Swaps in a minibinder against an Asp23/Gls24 family protein

The target is an Asp23/Gls24 family envelope stress response protein from Actinomycetota.

Target sequence: MVSLKGRKIERGGIIVVTKKKATFIEEKGVRVEIAESVIAATAIENISDIPGIAGFRDGKIDKVVGRLARGKPTKSVIVTPKEKELVDVDLYLVVQPRVSIPKISNSVKKLIKENIQTLTKVNVDNTIIHVSGIDISKS

Starting binder, 68 residues: SARELFDGADYAILITVDSPEEIEEAIEQYGDMLIRLFRLFKGEPPLHVYISSKDGETYELEAEEDDQ

The predicted pose of the binder on its target:
């Protein structure tokens, strides 16, 4: 069983940081802001389960997933906040040879939308899948 | 401040309510979502979830597993 506990934050020494991109949910006087990085990592959960994907524009799937899990930026998963509760997603993939790009694209779009909407309650407006290359290193 | 905490964390969610009395209700309203997200972001860097009321104090929520 997992439960939530809150602790009071009593600290000084705040580092000034640049405002980051976020989207928000607002219901009944409660506002929930979700950082872009949370949405990006959520979007690609289980993407390795889709056959035909060789990797991302900037690395193999495991490497890009690992970077996102460590909060590192990537050029391959770009989340753009629009209005409240709404984002666009751009994903840059490398595919294996002789695969159906339309089929992979549809599977990935469905995965991204389901992941984000199910896990964060944020809606996805547009999803664009960019096929950045074909990995011919294996046949 | 709550804003500065949110801006400083790699993975962050900030929940804001109008008054301190609403904090527990907000936690219950979003609890299932937050627990699922805590499971997805298992530790490095951790997901930081902050809850604050207008003109009130800021709390950080943490997932607690039952060790039974």
């Amino acid at each position: 069983m997992v439960s939530l506990k809150g602790r009071k934050i009593e600290r000084g020494g705040i580092i000034v940081v640049t405002k980051k991109k976020a989207t928000f949910i607002e219901e009944k006087g409660v506002r929930v802001e979700i950082a872009e990085s949370v949405i990006a990592a959520t979007a690609i959960e289980n993407i390795s389960d889709i056959p035909g994907i060789a990797g991302f524009r900037d690395g193999k799937i495991d490497k890009v997933v690992g970077r996102l899990a460590r909060g590192k930026p990537t050029k391959s998963v770009i989340v753009t906040p629009k209005e409240k509760e709404l984002v666009d997603v751009d994903l840059y993939l490398v595919v294996q040879p002789r695969v159906s790009i339309p089929k992979i694209s549809n599977s990935v779009k469905k995965l991204i939308k389901e992941n984000i909407q199910t896990l964060t309650k944020v809606n996805v407006d547009n999803t664009i899948i960019h096929v950045s290359g074909i990995d011919i290193s294996k046949s | 401040s709550a804003r500065e905490l949110f801006d400083g964390a790699d993975y962050a969610i900030l929940i804001t309510v109008d008054s301190p009395e609403e904090i527990e209700e907000a936690i219950e309203q979003y609890g299932d979502m937050l627990i699922r997200l805590f499971r997805l972001f298992k530790g490095e860097p951790p997901l930081h979830v902050y809850i604050s009321s207008k003109d009130g104090e800021t709390y950080e929520l943490e997932a607690e597993e039952d060790d039974q």

All structures and binding changes here are computational predictions, not measurements.

Trial 1. I13R changes a residue in the binder's first strand that rests against target I34. Predicted binding shows a large loss relative to the reference, meaning the best design so far, here the starting binder. No reliable complex emerges, probably because a long, charged side chain suits this hydrophobic spot poorly.

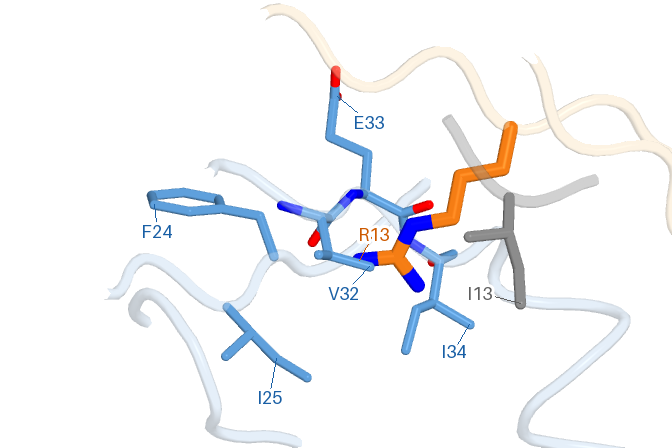
I13R overlaid on the earlier design's pose near target V32, E33 and I34, with the old side chain gray, the new one orange and target residues blue. These views use one predicted model apiece and draw its polar contacts as dashes; the text follows the consensus of the predictions, so the two can differ.

Trial 2. T16Q alters the same strand where its backbone hydrogen-bonds to target R31. The target is expected to find this an essentially unchanged partner. Glutamine keeps the bond, which needs no particular side chain, and the reference stays.

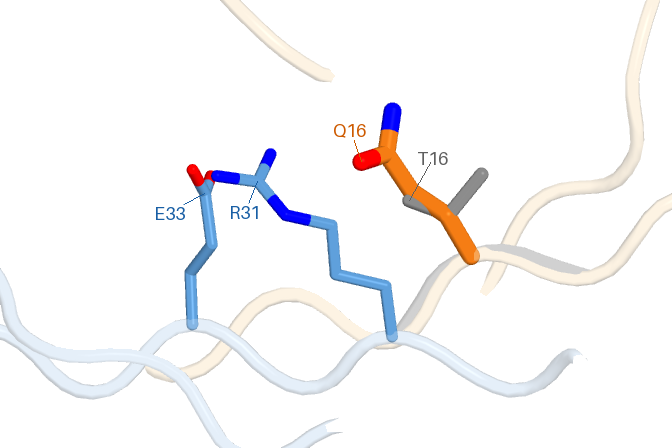
T16Q beside target R31 and E33.

Trial 3. I13V/R36Y/F41V/E60N changes the contact with target I34, two second-helix residues touching target T118/L119 and V38/A41, and a third-strand salt bridge to target R7. Set against the reference, its modelled binding is far inferior. With no dependable pose, the damage cannot be assigned to any one swap.

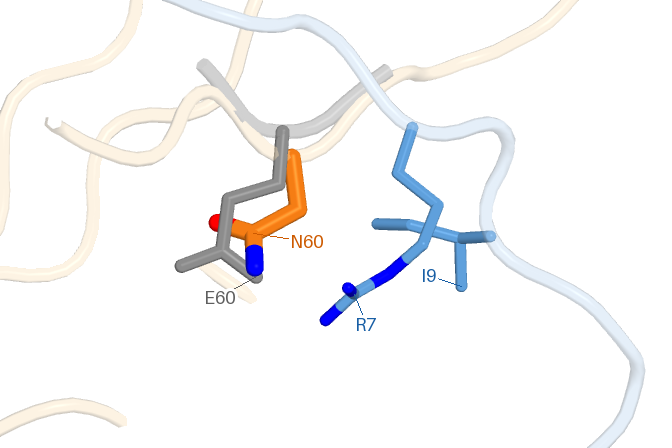
E60N with target R7 and I9.

Trial 4. I13V alone trims the side chain facing target I34. The predicted result is parity, and the reference stays. Valine still reaches I34, so a slightly smaller hydrophobe seems sufficient, and this swap alone does not explain trial 3.

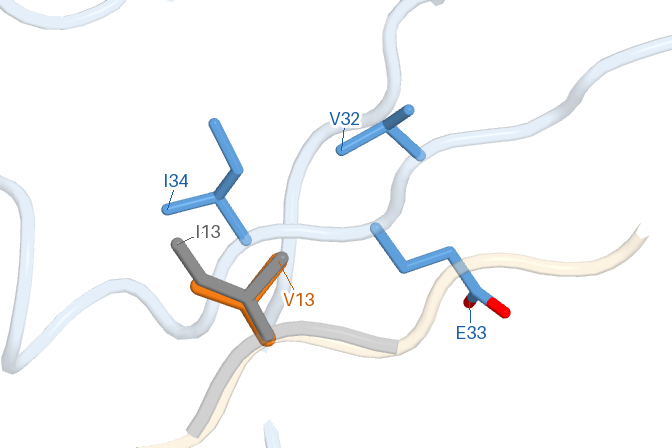
I13V beside target V32, E33 and I34.

Trial 5. In A9W/M33E/E44A/E60W, the old residues respectively bond through the backbone to target K20, lean on T120/K121, graze A69/R70 and pair with R7. The target should find this a much looser partner. No credible pose is predicted; crowding by tryptophan and loss of the salt bridge are possible causes.

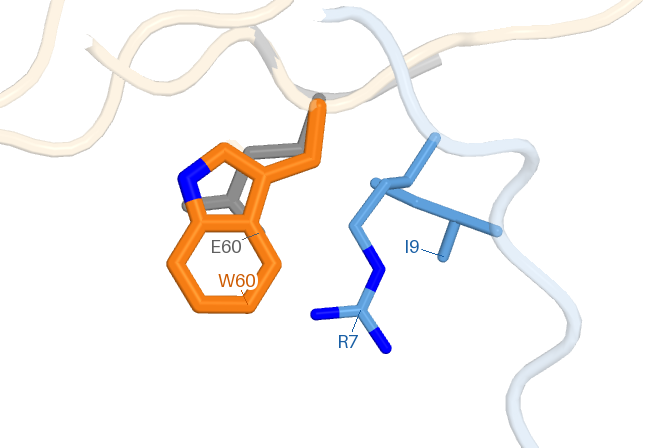
E60W near target R7 and I9.

Trial 6. I13S puts a small polar residue opposite target I34. Computed binding is far inferior to the reference, with no trustworthy pose. Since valine is tolerated while serine and arginine are not, the position appears to need nonpolar bulk.

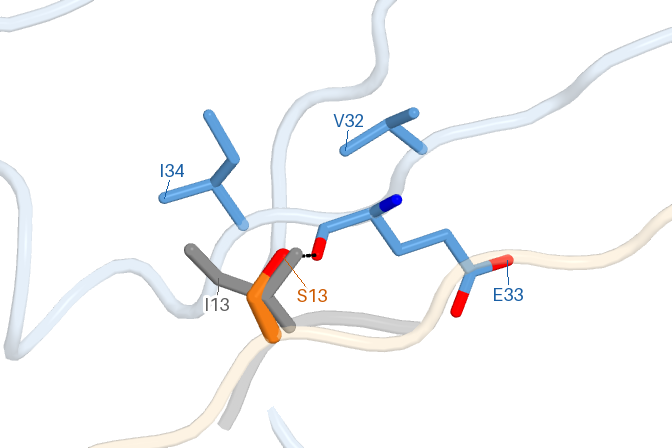
I13S next to target V32, E33 and I34.

Trial 7. Y11W/A26L/R39K/L40Q replaces a loop tyrosine that contacts target S37/V38/A41 and hydrogen-bonds to the L68 and A69 backbone. The other three, in the second helix, touch target V30, V2 (faintly) and T42/E45. The prediction is a loss relative to the reference. W11 drops the A69 bond, and Q40 gains a bond to E45 but leaves T42. Either change could contribute.

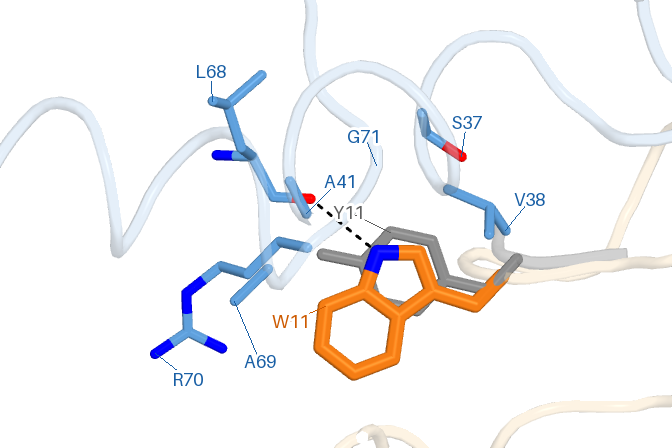
Y11W among target S37, V38, A41 and L68 to G71.

Trial 8. I13K/A26K/Y50M/E57L changes binder residues touching target I34, V30, I9 and K8, the last through a salt bridge. The target is predicted to find it a far looser partner, and no convincing complex forms. Lysine at 13 is a natural suspect given the arginine result, though it is not isolated.

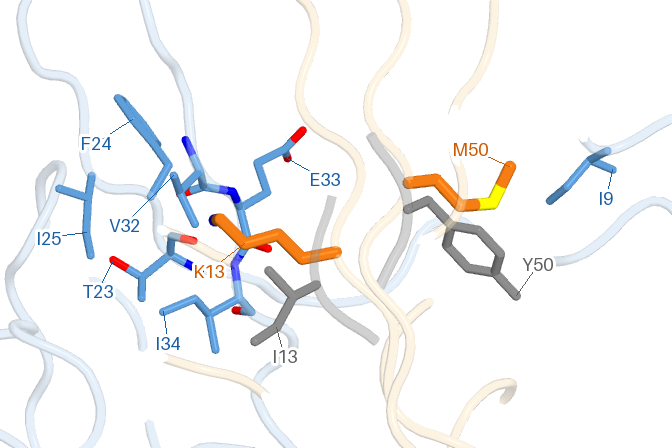
I13K and Y50M overlaid on the earlier design's pose, near target I9, I25, V32 and I34.

Trial 9. A26E/I35V/E44Y/L47Y alters helix contacts with target V30 and V2/L4, plus two loop residues that brush A69/R70 and V38. Modelled binding is far inferior to the reference. E26 and V35 keep their partners and Y44 meets target G66/A69, but binder Y11 loses both hydrogen bonds to the target backbone. That loss, or an acid against nonpolar V30, may be responsible.

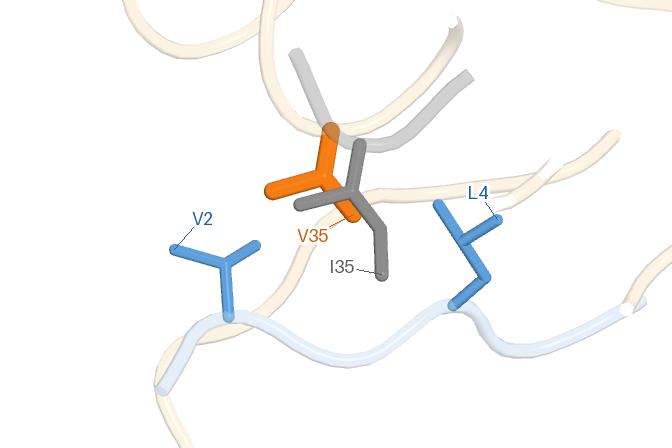
I35V with target V2 and L4.

Trial 10. F6Y/D7I/I35P/F41A changes both helices. Binder F6 lies against target K20/A22/E33/A35, D7 against V17, I35 against V2/L4 and F41 against V38/A41. Predicted binding falls below the reference. Y6 has no stable contact, I7 and A41 only skim the target, and P35 loses target L4. Reduced packing is a plausible cause, and proline may also disturb the helix.

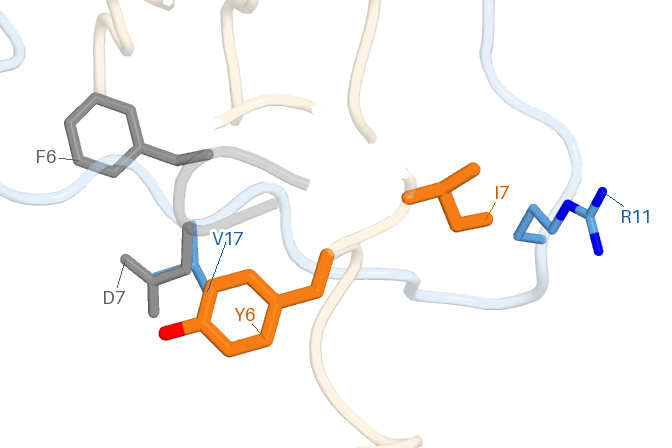
F6Y and D7I near target R11 and V17, with the old binder overlaid on the new pose.

Trial 11. D10Y changes a loop residue whose backbone hydrogen-bonds to target S37. The target is expected to find this a tighter partner, and it becomes the reference. Tyrosine keeps the bond and adds contact with S37 and G71, so the ring probably covers surface that aspartate leaves unused.

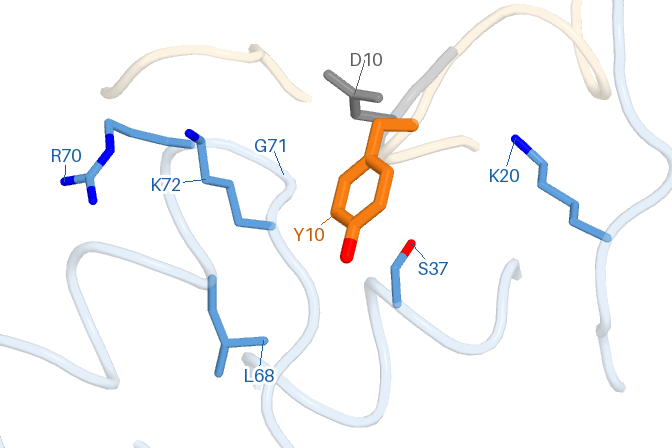
D10Y with target K20, S37, R70 and G71.

Trial 12. L40F replaces a second-helix leucine that now touches only target E45. Computed binding is superior, and the swap is carried forward. F40 reaches target A41, T42, E45 and L119, suggesting that the larger ring better fills the space between these helical stretches.

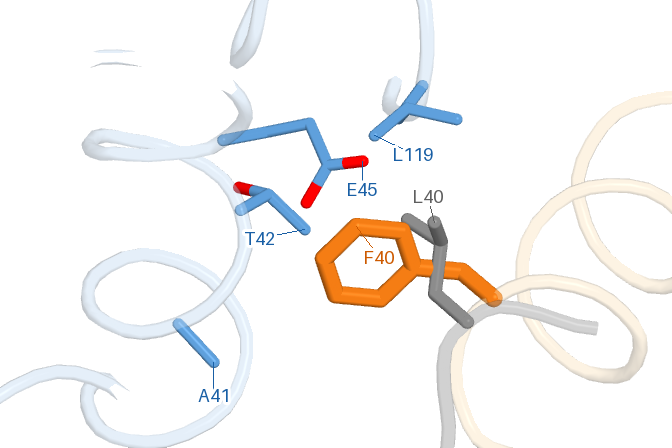
L40F among target A41, T42, E45 and L119.

Trial 13. In D7E/Q29R/E44R/T58A, the old residues respectively touch target T18, hydrogen-bond to E27, graze A69/R70 and pair backbones with I9. The predicted result is a gain, making this the reference. E7 and R29 bond to the backbone of target K20 and E27, R44 forms a salt bridge with E45, and A58 adds packing against I9. The new charge pair is an attractive explanation, but no swap is tested alone.

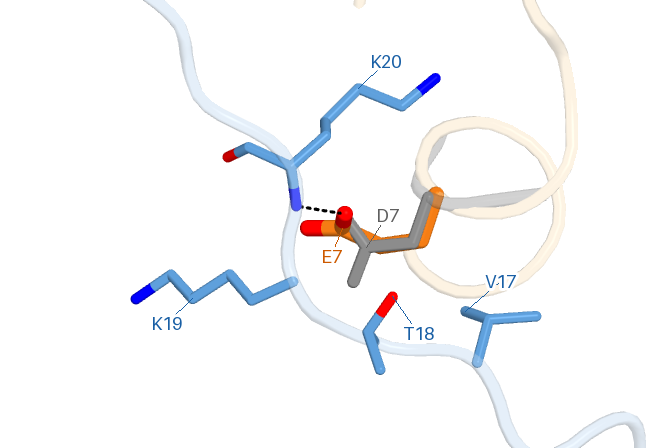
D7E beside target V17, T18, K19 and K20.

Trial 14. P45G removes a loop proline resting on target A69. The target should find this a roughly unchanged partner, so the reference stays. Glycine hardly reaches A69, which suggests that the contact contributes little.

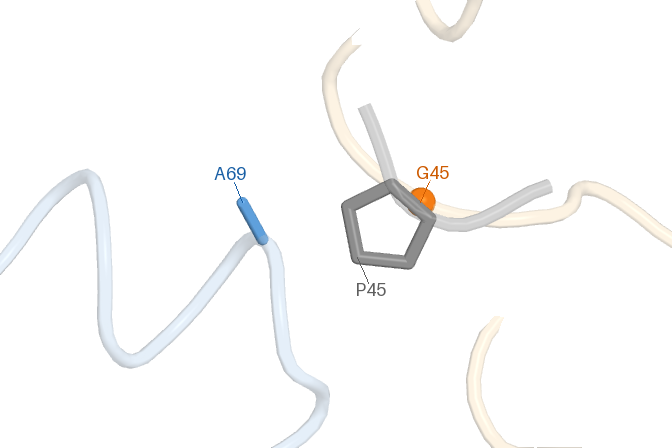
P45G near target A69.

Trial 15. Y11N/P45G/Y50F changes two loop residues, touching target S37/V38/A41 and A69, and a second-strand residue against I9. Modelled binding is superior, and all three swaps enter the reference. N11 hydrogen-bonds to target S37 and the A69 backbone while still touching V38, F50 stays on I9, and binder Y10 gains a backbone bond to target K20. Since P45G alone is neutral, the gain probably involves one or both of the other swaps.

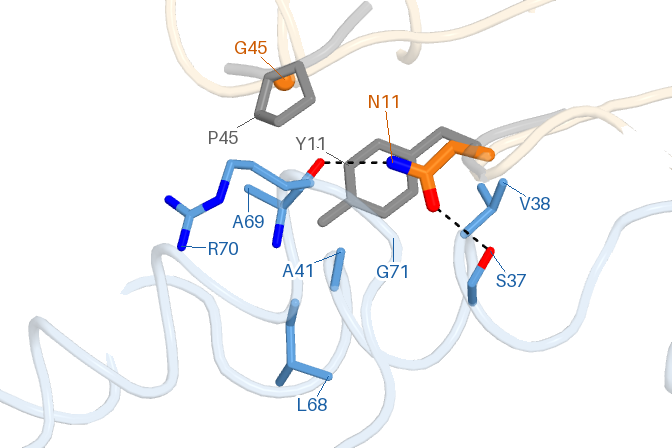
Y11N and P45G with target S37, V38, A41 and A69.

Trial 16. G8A/N11Y/Q68N restores tyrosine in place of the asparagine bonded to target S37 and A69. Binder G8 only brushes target I15, and Q68 has no lasting contact. The prediction is a loss relative to the reference. Y11 regains contact with target A41 but makes neither hydrogen bond, and binder Y10 loses its bond to K20. This supports a role for asparagine without isolating it.

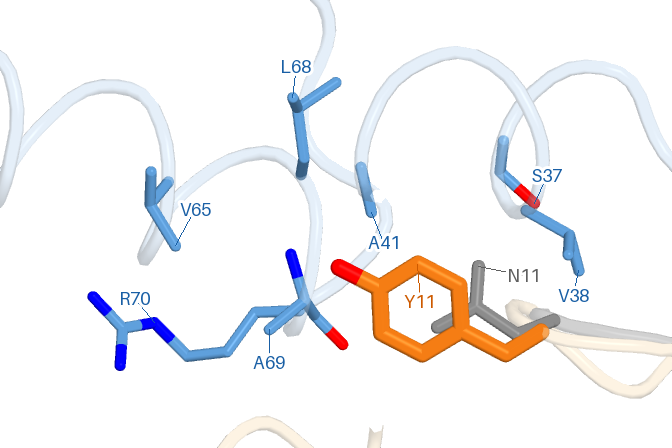
N11Y with target S37, V38, A41 and A69.

Trial 17. E7G/A12S/I15W changes a first-helix residue bonded to the target K20 backbone, and two strand residues that meet target A35 and V32. The target is predicted to find this a much looser partner. S12 and W15 keep their contacts, but G7 loses the bond and binder F6 no longer rests on K20. Glycine may loosen the helix or tryptophan crowd the strand; the contacts do not settle it.

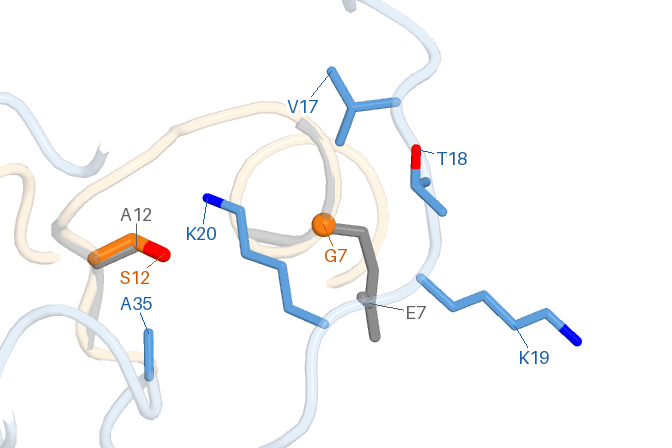
A12S and E7G near target V17, K20 and A35.

Trial 18. Y10F/T16V/F41Y/E62K changes binder residues contacting target K20/S37/G71, R31, V38/A41/A69 and K5/R7, respectively. Computed binding is inferior to the reference. F10 and V16 preserve their contacts, but Y41 keeps only A69, and K62 gives up the salt bridge to target R7. Lost packing and a positive charge near that arginine are the likelier causes.

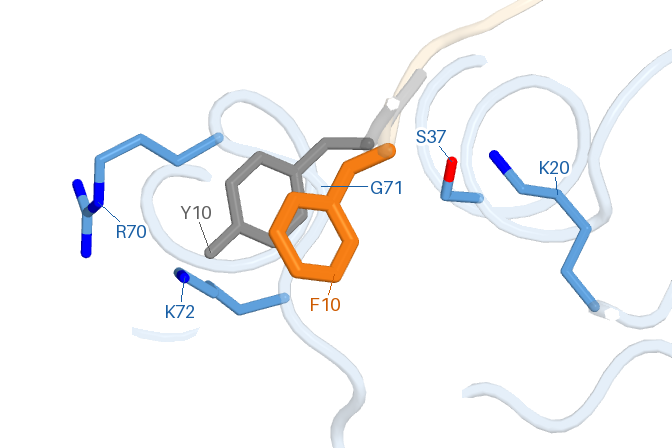
Y10F with target K20, S37, R70 and G71.

The best design overall comes from trial 15. It carries D7E/D10Y/Y11N/Q29R/L40F/E44R/P45G/Y50F/T58A and is predicted to bind far better than the starting binder.

Final sequence: SARELFEGAYNAILITVDSPEEIEEAIERYGDMLIRLFRFFKGRGPLHVFISSKDGEAYELEAEEDDQ

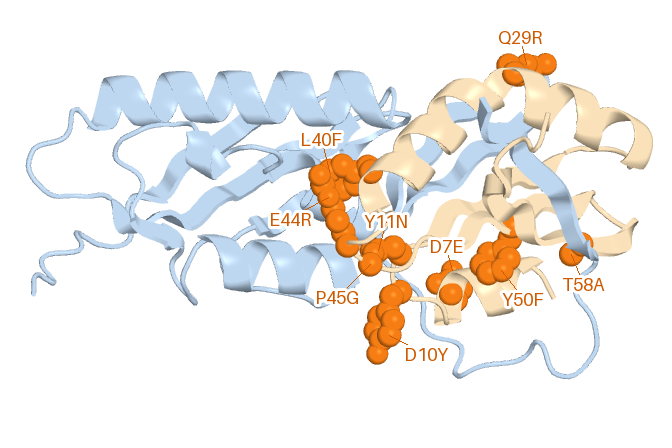
The final complex, with the target pale blue, the binder pale orange and side chains that differ from the start as orange spheres.

The predictions favor a binder that pairs backbones with two target strands: binder 12, 14 and 16 with target A35, E33 and R31, and the binder's third strand with target S3 to I9. Binder 13 needs a hydrophobe such as isoleucine or valine against target I34, while 16 tolerates glutamine as well as threonine.

Around that framework, the clearest predicted gains come from tyrosine at binder 10, against target G71, and phenylalanine at 40, between target A41, T42, E45 and L119. With less certainty, because they change only in groups, the predictions favor phenylalanine at binder 6 and 41, asparagine at 11, glutamate at 7, arginine at 44 opposite target E45, and acids at 60 and 62 facing target R7.

They argue most firmly against arginine or serine at binder 13. Shrinking F41, putting proline in the second helix and removing the acids beside target R7 also look unwise, since each appears only in variants predicted to bind more weakly.